# Fitting a Helical Minibinder to a Shewanella YqcC Family Protein

A surface that mixes greasy side chains with exposed backbone poses a double problem. A binder must cover the nonpolar parts closely, without stranding polar groups that would otherwise bond to water. This site, on a YqcC family protein from Shewanella, presented aromatic and aliphatic side chains on helices, bordered by proline-containing loops.

Target sequence: MPYTSVLLLLNELEHALHRAGLWHSVAPKPQALASTAPFCCDTMSFDAWLQFIFLPRFTALLESGQPLPAMALAPMAEHVWGQQVEFAELISVITRLDDAVNAA

Starting binder, 78 residues: MEEEIREIEELLEKLRRKLEEENLDPEVARSLRRIVSKLAKLAEEFASIDDPEAFDMAYMILSYVLNRLLRFLEKASQ

In silico complex, binder last:
Amino acid sequence: MPYTSVLLLLNELEHALHRAGLWHSVAPKPQALASTAPFCCDTMSFDAWLQFIFLPRFTALLESGQPLPAMALAPMAEHVWGQQVEFAELISVITRLDDAVNAA
Amino acid sequence: MEEEIREIEELLEKLRRKLEEENLDPEVARSLRRIVSKLAKLAEEFASIDDPEAFDMAYMILSYVLNRLLRFLEKASQ
């Protein structure tokens, strides 16, 4: 089932963020979450956005059983981390997540 | 739905214009043009999503990513 592969990759993404040292132990301040810019684009880095916005919302969509949209997070990951070899695993996980979602 | 589709199209057009106007490092510009090309293809698929929850998720992702890239280009012009 394509959703099983996606669920496994969401877990891998969380672990990859931890291993990369990008997992935040403290939630964003209420003012950062109350930003009027689209999805906190003005206040939230990509790693924080993945942790606090994307992962909870995409997991809920996946658990609801609704169709999954086409997804392209890998271009952003390459933009943010592409010059740093220590993030190659993180980029790889995100690329595989995109591929799994788009194949579903 | 039509409002969100037009917003994404406007963000893409603005991003394309900024890429043409900015005096970026050639490798960075080439990378960003490739990224914009991939996002443009997904924006076309986005416009065809029938399911409201899937549509909202795609909108969230595209809107966040496009706006972050625009902010990057705005800072690079300083």

The binder's third helix supplied most of the initial contacts, assisted by its second helix and the loop between them. Each variant was built on, and compared with, the best design so far, called the baseline. Nothing was measured in a laboratory: all structures and outcomes were computed.

## R68->V and F72->E

On the binder's third helix, R68 hydrogen-bonded to the backbone of target C41 and M44 and touched C41 and M76, while F72 rested against target H79. The variant was predicted to bind about as strongly as the baseline. Valine kept the packing but not the hydrogen bonds, and glutamate formed a hydrogen bond to H79, so a gain may have offset a loss.

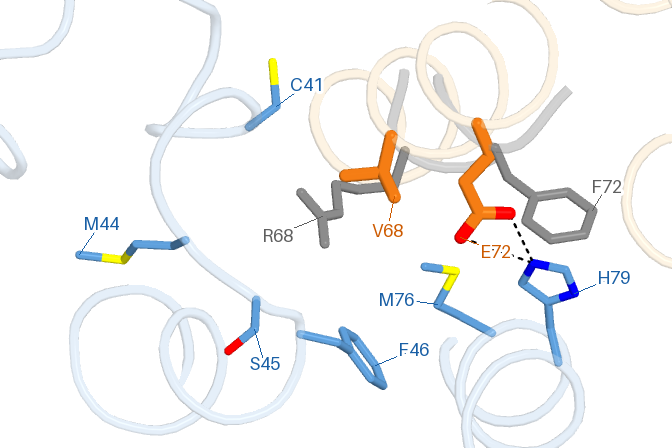
R68->V and F72->E near target C41, M44, M76 and H79, with old side chains gray, new ones orange and target residues blue. Dashes in these pictures mark polar contacts in a single prediction; the text counts only contacts that most of the models share.

## F72->L

Here the binder's ring beside target H79 was replaced on its own. Predicted binding was far worse than the baseline's. Leucine only grazed target M76 and H79, and binder R68 stopped packing against target C41. A branched side chain was probably a poor substitute for a flat ring against histidine.

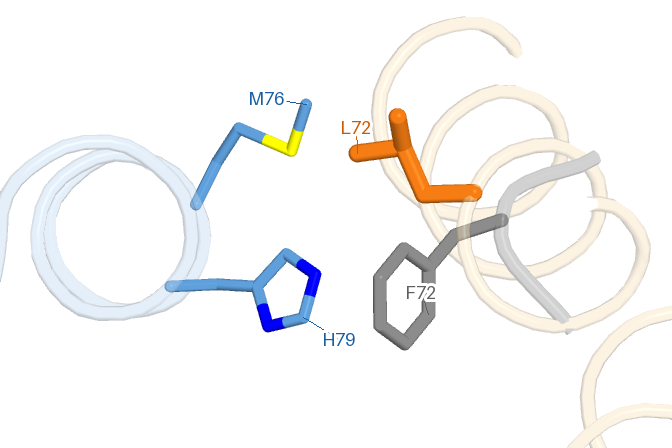
F72->L beside target M76 and H79.

## L69->Q and F72->M

Both original binder residues lay against target H79. In the model, this pair looked like a large step backward. Glutamine and methionine each reached target M76 and H79, but binder R68 again lost its packing on target C41. Losing the ring or making position 69 polar could have been responsible.

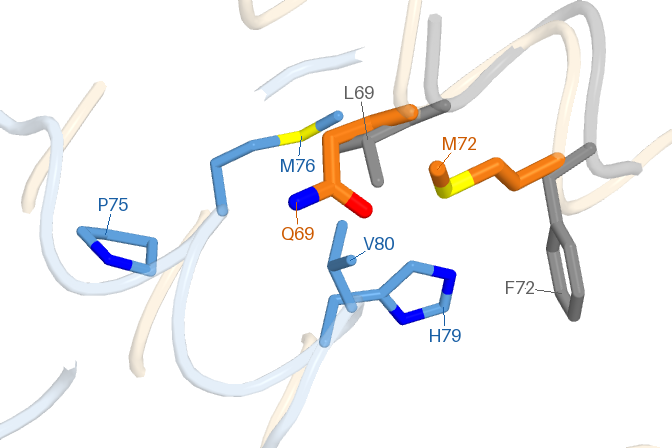
L69->Q and F72->M near target P75, M76, H79 and V80.

## R71->K

Binder R71, late in the third helix, touched target D42. With lysine, predicted binding held steady. The contact and the positive charge both survived, suggesting that arginine's guanidinium group was not specifically needed.

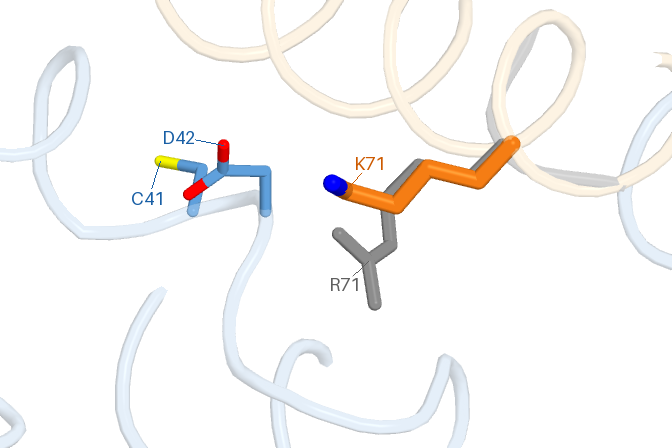
R71->K beside target C41 and D42.

## A54->W and R68->M

Binder A54, early in the third helix, sat against target P69, while R68 bonded to the backbone of target C41 and M44. The computed effect on binding was strongly negative. Tryptophan reached target F58, L61 and Q66 through P69, and hydrogen-bonded to the P67 backbone, but binder L42, I49 and D51 lost their contacts. Methionine gave up arginine's hydrogen bonds. Crowding at one position and lost bonds at the other may both have contributed.

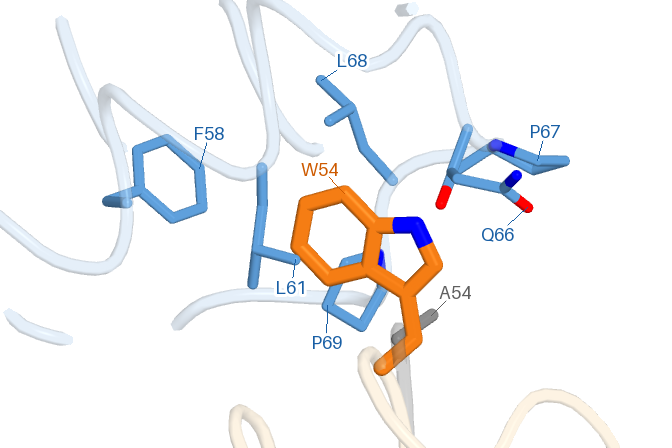
A54->W beside target F58, L61 and Q66 through P69.

## E45->R

Binder E45, on the second helix, touched target A70. The variant's predicted association was on par with the baseline's. Arginine touched the same alanine, so this contact appeared indifferent to the sign of the charge.

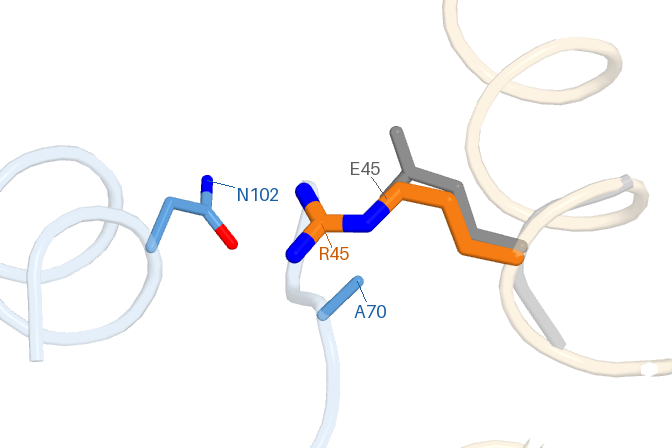
E45->R near target A70 and N102.

## R68->M

This substitution alone replaced the binder arginine that bonded to the backbone of target C41 and M44. The variant was predicted to bind more weakly than the baseline. Methionine still packed against target C41 and M76 but could not donate hydrogen bonds, the likely cost. The decline was smaller than with A54->W included, implying that tryptophan had added a penalty.

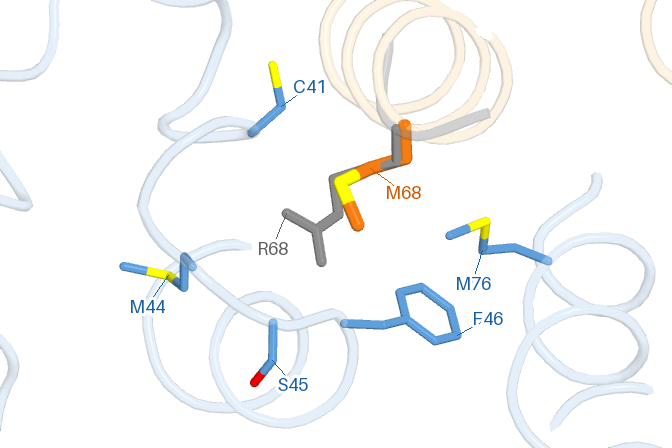
R68->M near target C41, M44 and M76.

## A58->K

Binder A58, on the third helix, lay against target P69. Modelled binding was about equal to the baseline's. Lysine kept that contact, perhaps through its hydrocarbon stem, although binder K38, L42 and I49 lost theirs.

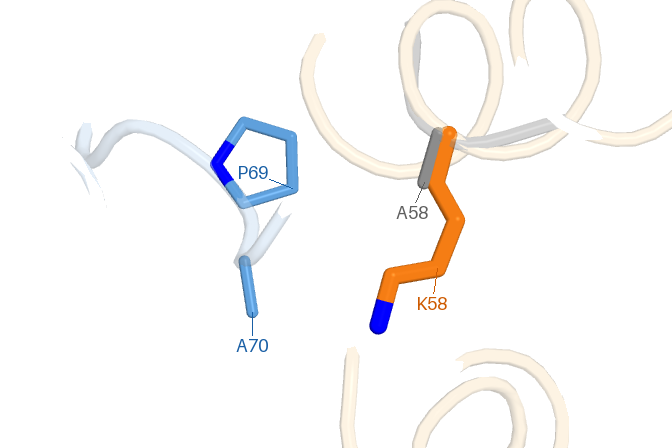
A58->K beside target P69 and A70.

## R68->F

An aromatic ring replaced the binder arginine that spanned target C41, M44 and M76. The prediction made this a step backward. Phenylalanine touched only M76, and binder A54 and I61 lost contact with target P69 and F54, respectively. As with methionine, nonpolar bulk apparently did not repay the missing hydrogen bonds.

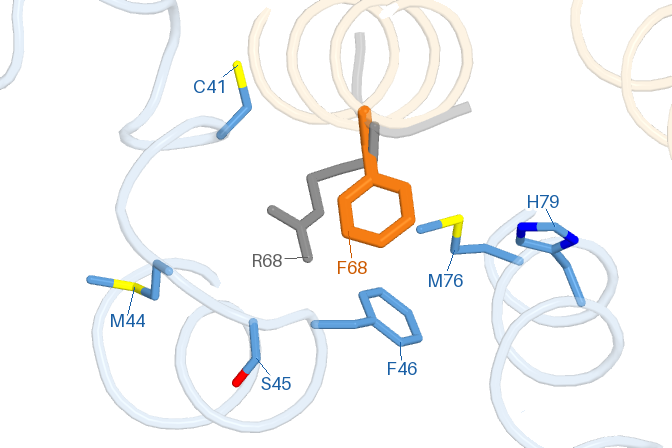
R68->F near target C41, M44, M76 and H79.

## A54->R and N67->M

On the binder's third helix, A54 touched target P69 and N67 touched target C41. Together, the substitutions loosened predicted binding. Arginine hydrogen-bonded to the backbone of target P67 and L68, and methionine packed against target P38 and C41. However, binder positions 49, 54 and 58 all lost P69. A long residue at 54 may have disturbed the fit, though its effect was not isolated.

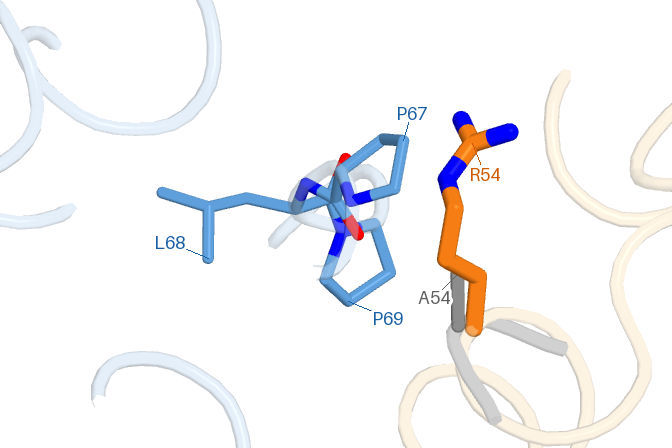
A54->R beside target P67, L68 and P69.

## L32->Q and F72->T

Binder L32, on the second helix, grazed target H79, against which F72 packed. The computed outcome was negative for binding. Glutamine hydrogen-bonded to H79 and threonine still touched it, but binder R68 lost its bond to the target M44 backbone. That loss, or the missing ring, may have outweighed the new bond.

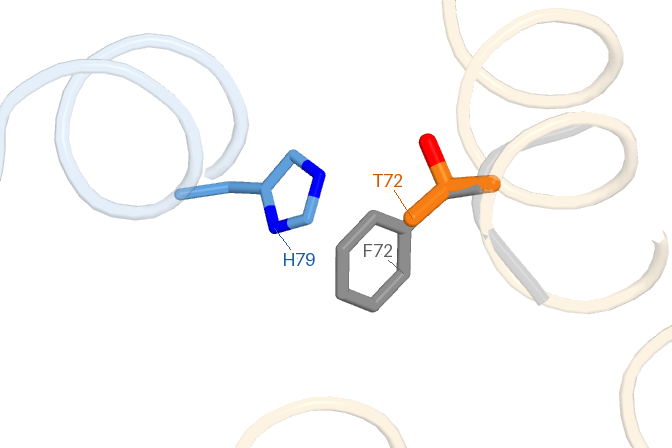
F72->T beside target H79.

## I35->V and R68->V

Binder I35, on the second helix, touched target P75 and H79, while R68 bonded to the backbone of target C41 and M44. Association was predicted to be disfavored relative to the baseline. V35 retained only P75, and V68 packed against target C41 and M76 without hydrogen bonds. Unlike the earlier pairing with F72->E, this one added no polar contact that might compensate.

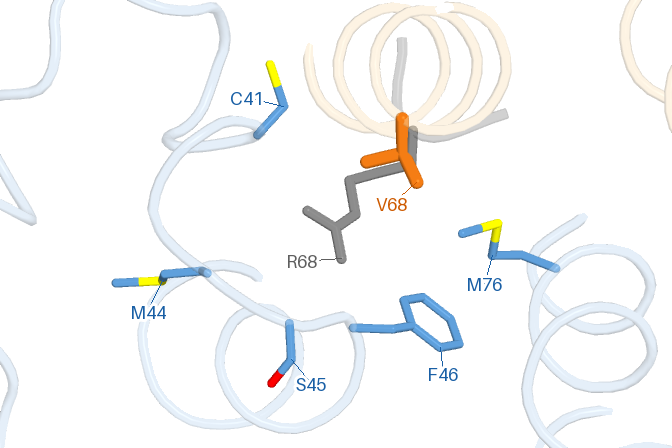
R68->V near target C41, M44 and M76.

## I61->L and Y64->K

In the middle of the binder's third helix, I61 packed against target F54 and M71. Y64 touched target C41, F46 and W49 and hydrogen-bonded to the backbone of M44, S45 and F46. The variant was predicted to bind far more weakly, and the model could not place it reliably on the target. Exchanging a hydrogen-bonding ring for a flexible charge was the likelier cause, but leucine's different branching could also have mattered.

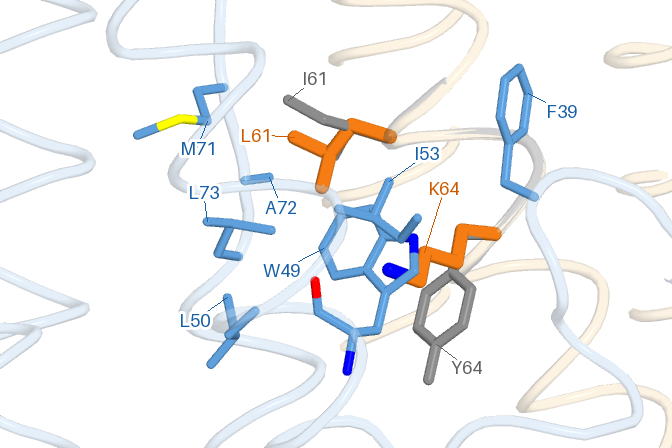
Y64->K and I61->L, laid onto the earlier design's pose, near target F39, W49, I53 and M71.

## S63->A

Binder S63, on the third helix, touched target F39. Predicted binding was essentially the same as the baseline's. Alanine kept the contact, suggesting that the hydroxyl contributed little.

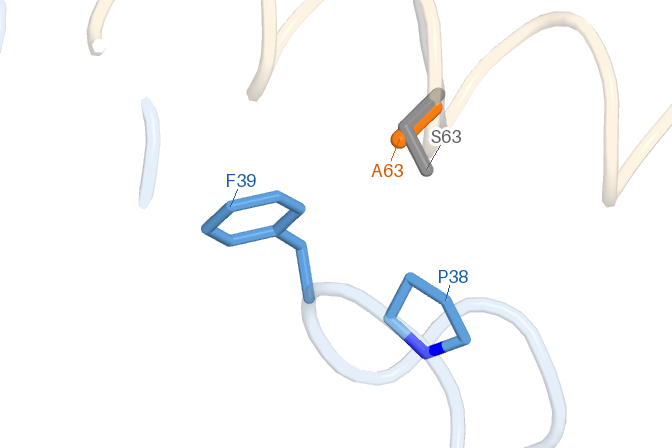
S63->A beside target P38 and F39.

## K14->E

Binder K14, on the first helix, had no lasting contact with the target. In the model, the charge reversal looked like a wash. Glutamate made no lasting contact either, as expected away from the interface.

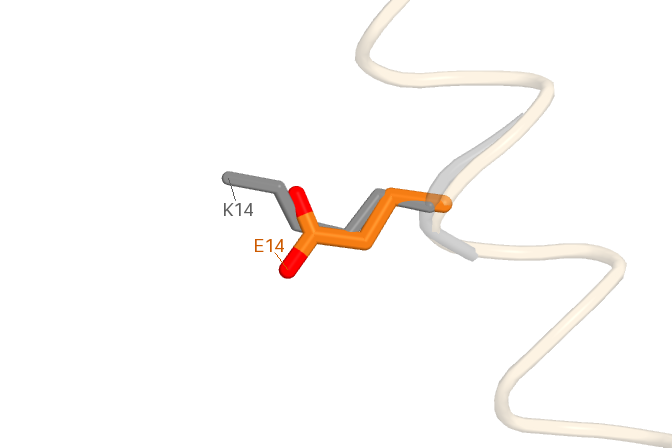
K14->E, with no target residue close enough to be drawn.

## A54->L

Leucine alone replaced the binder alanine facing target P69. The result was looser predicted binding. Leucine touched target P67, L68 and P69, and binder E53 gained a hydrogen bond to target Q66, yet binder I49, D51 and A58 lost their contacts. All three larger residues tried here had cost neighboring contacts, suggesting that alanine let this target loop settle closely against the binder.

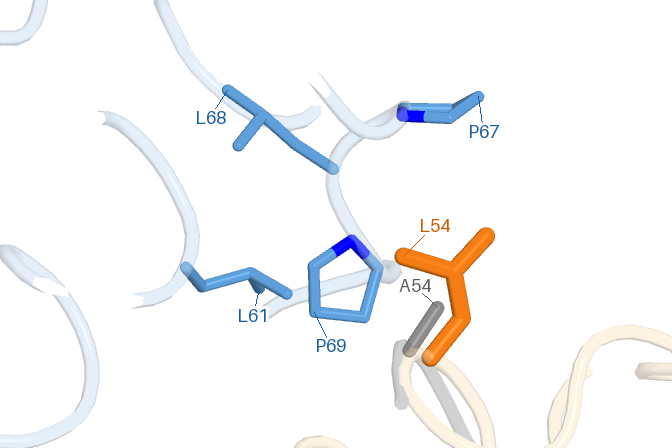
A54->L near target L61, P67, L68 and P69.

## I35->V and V65->I

Binder I35 touched target P75 and H79, and V65, on the third helix, touched target M76. The computed outcome was positive for binding, and this variant became the baseline. V35 kept only P75, while I65 kept M76. Binder L32, L69 and R71 gained packing against target H79, M76 and C41, respectively. Moving one carbon's worth of bulk between the helices may have improved their fit, but neither substitution was tested alone.

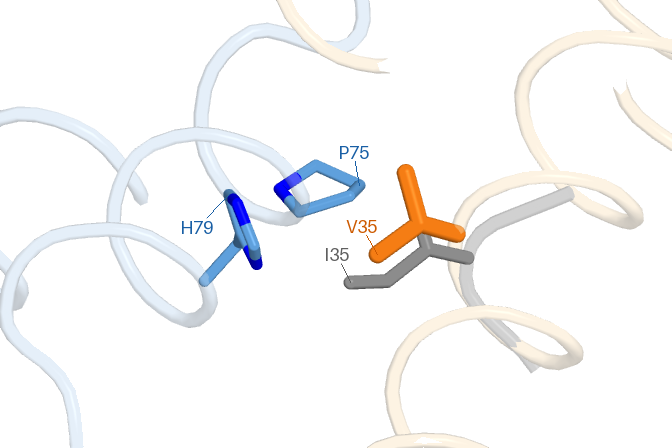
I35->V beside target P75 and H79.

## M57->F

Binder M57, on the third helix, lay among target R57, F58, L61 and P69. Predicted association was disfavored relative to the new baseline. Phenylalanine kept those partners and added target F54, but binder M60 lost F54 and binder D51 lost target P67. The rigid ring probably displaced neighbors that flexible methionine had accommodated.

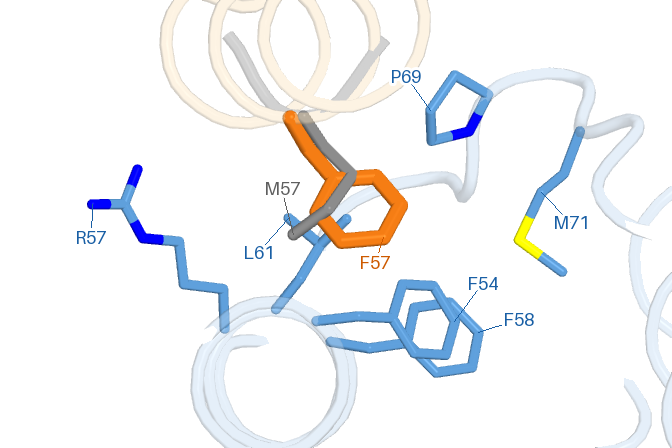
M57->F among target F54, R57, F58, L61 and P69.

## I49->T

Binder I49, in the loop before the third helix, only brushed target P69. The variant was predicted to bind more strongly than the baseline, and the substitution was kept. Threonine made no lasting target contact, while binder E45 and I61 gained packing against target A70 and W49, respectively. A smaller, polar residue may have let the loop relax, but the contacts did not establish the cause.

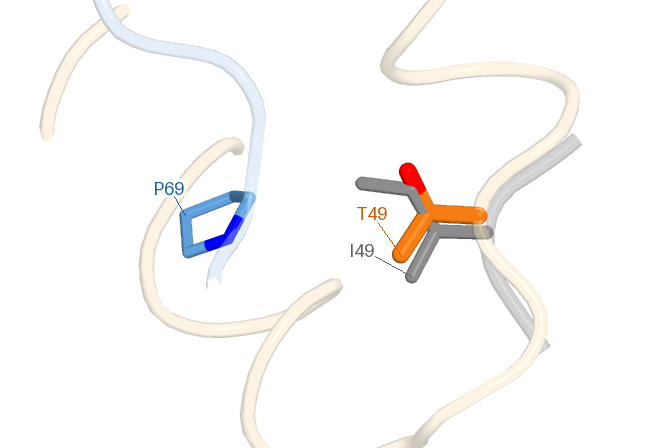
I49->T near target P69.

## The resulting design

The best design carried I35->V, V65->I and I49->T. It was predicted to bind far better than the starting design, with a confidently modelled interface.

Final sequence: MEEEIREIEELLEKLRRKLEEENLDPEVARSLRRVVSKLAKLAEEFASTDDPEAFDMAYMILSYILNRLLRFLEKASQ

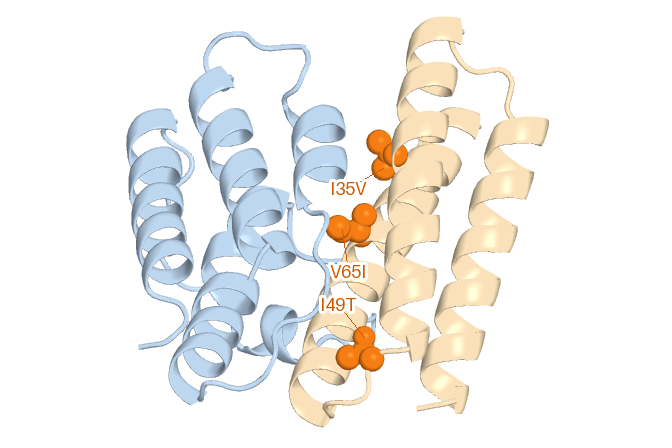
The final complex, with the target pale blue, the binder pale orange and side chains that differ from the start as orange spheres.

## What this target wants from a binder

The predictions favored a third helix that combined nonpolar packing with hydrogen bonds to target backbone. Binder M57, M60 and I61 covered the patch around target W49, F54 and F58, with methionine preferred to phenylalanine at 57. Binder Y64 and R68 supplied the bonds to the target stretch from C41 to F46. Nonpolar replacements at 68 weakened predicted binding except when valine was paired with F72->E, and changing Y64 and I61 together left no reliable complex.

Beside target H79, the models favored keeping binder F72; only glutamate, in that same pairing, held level. They also favored alanine at binder 54, valine at 35 together with isoleucine at 65, and threonine at 49. Binder positions 14, 45, 58, 63 and 71 tolerated the substitutions tried.

The changes to avoid, by these predictions, were added bulk at 54, a ring at 57, leucine at 72 and uncompensated loss of backbone hydrogen bonds. A side chain that touched more of the target often did so at its neighbors' expense.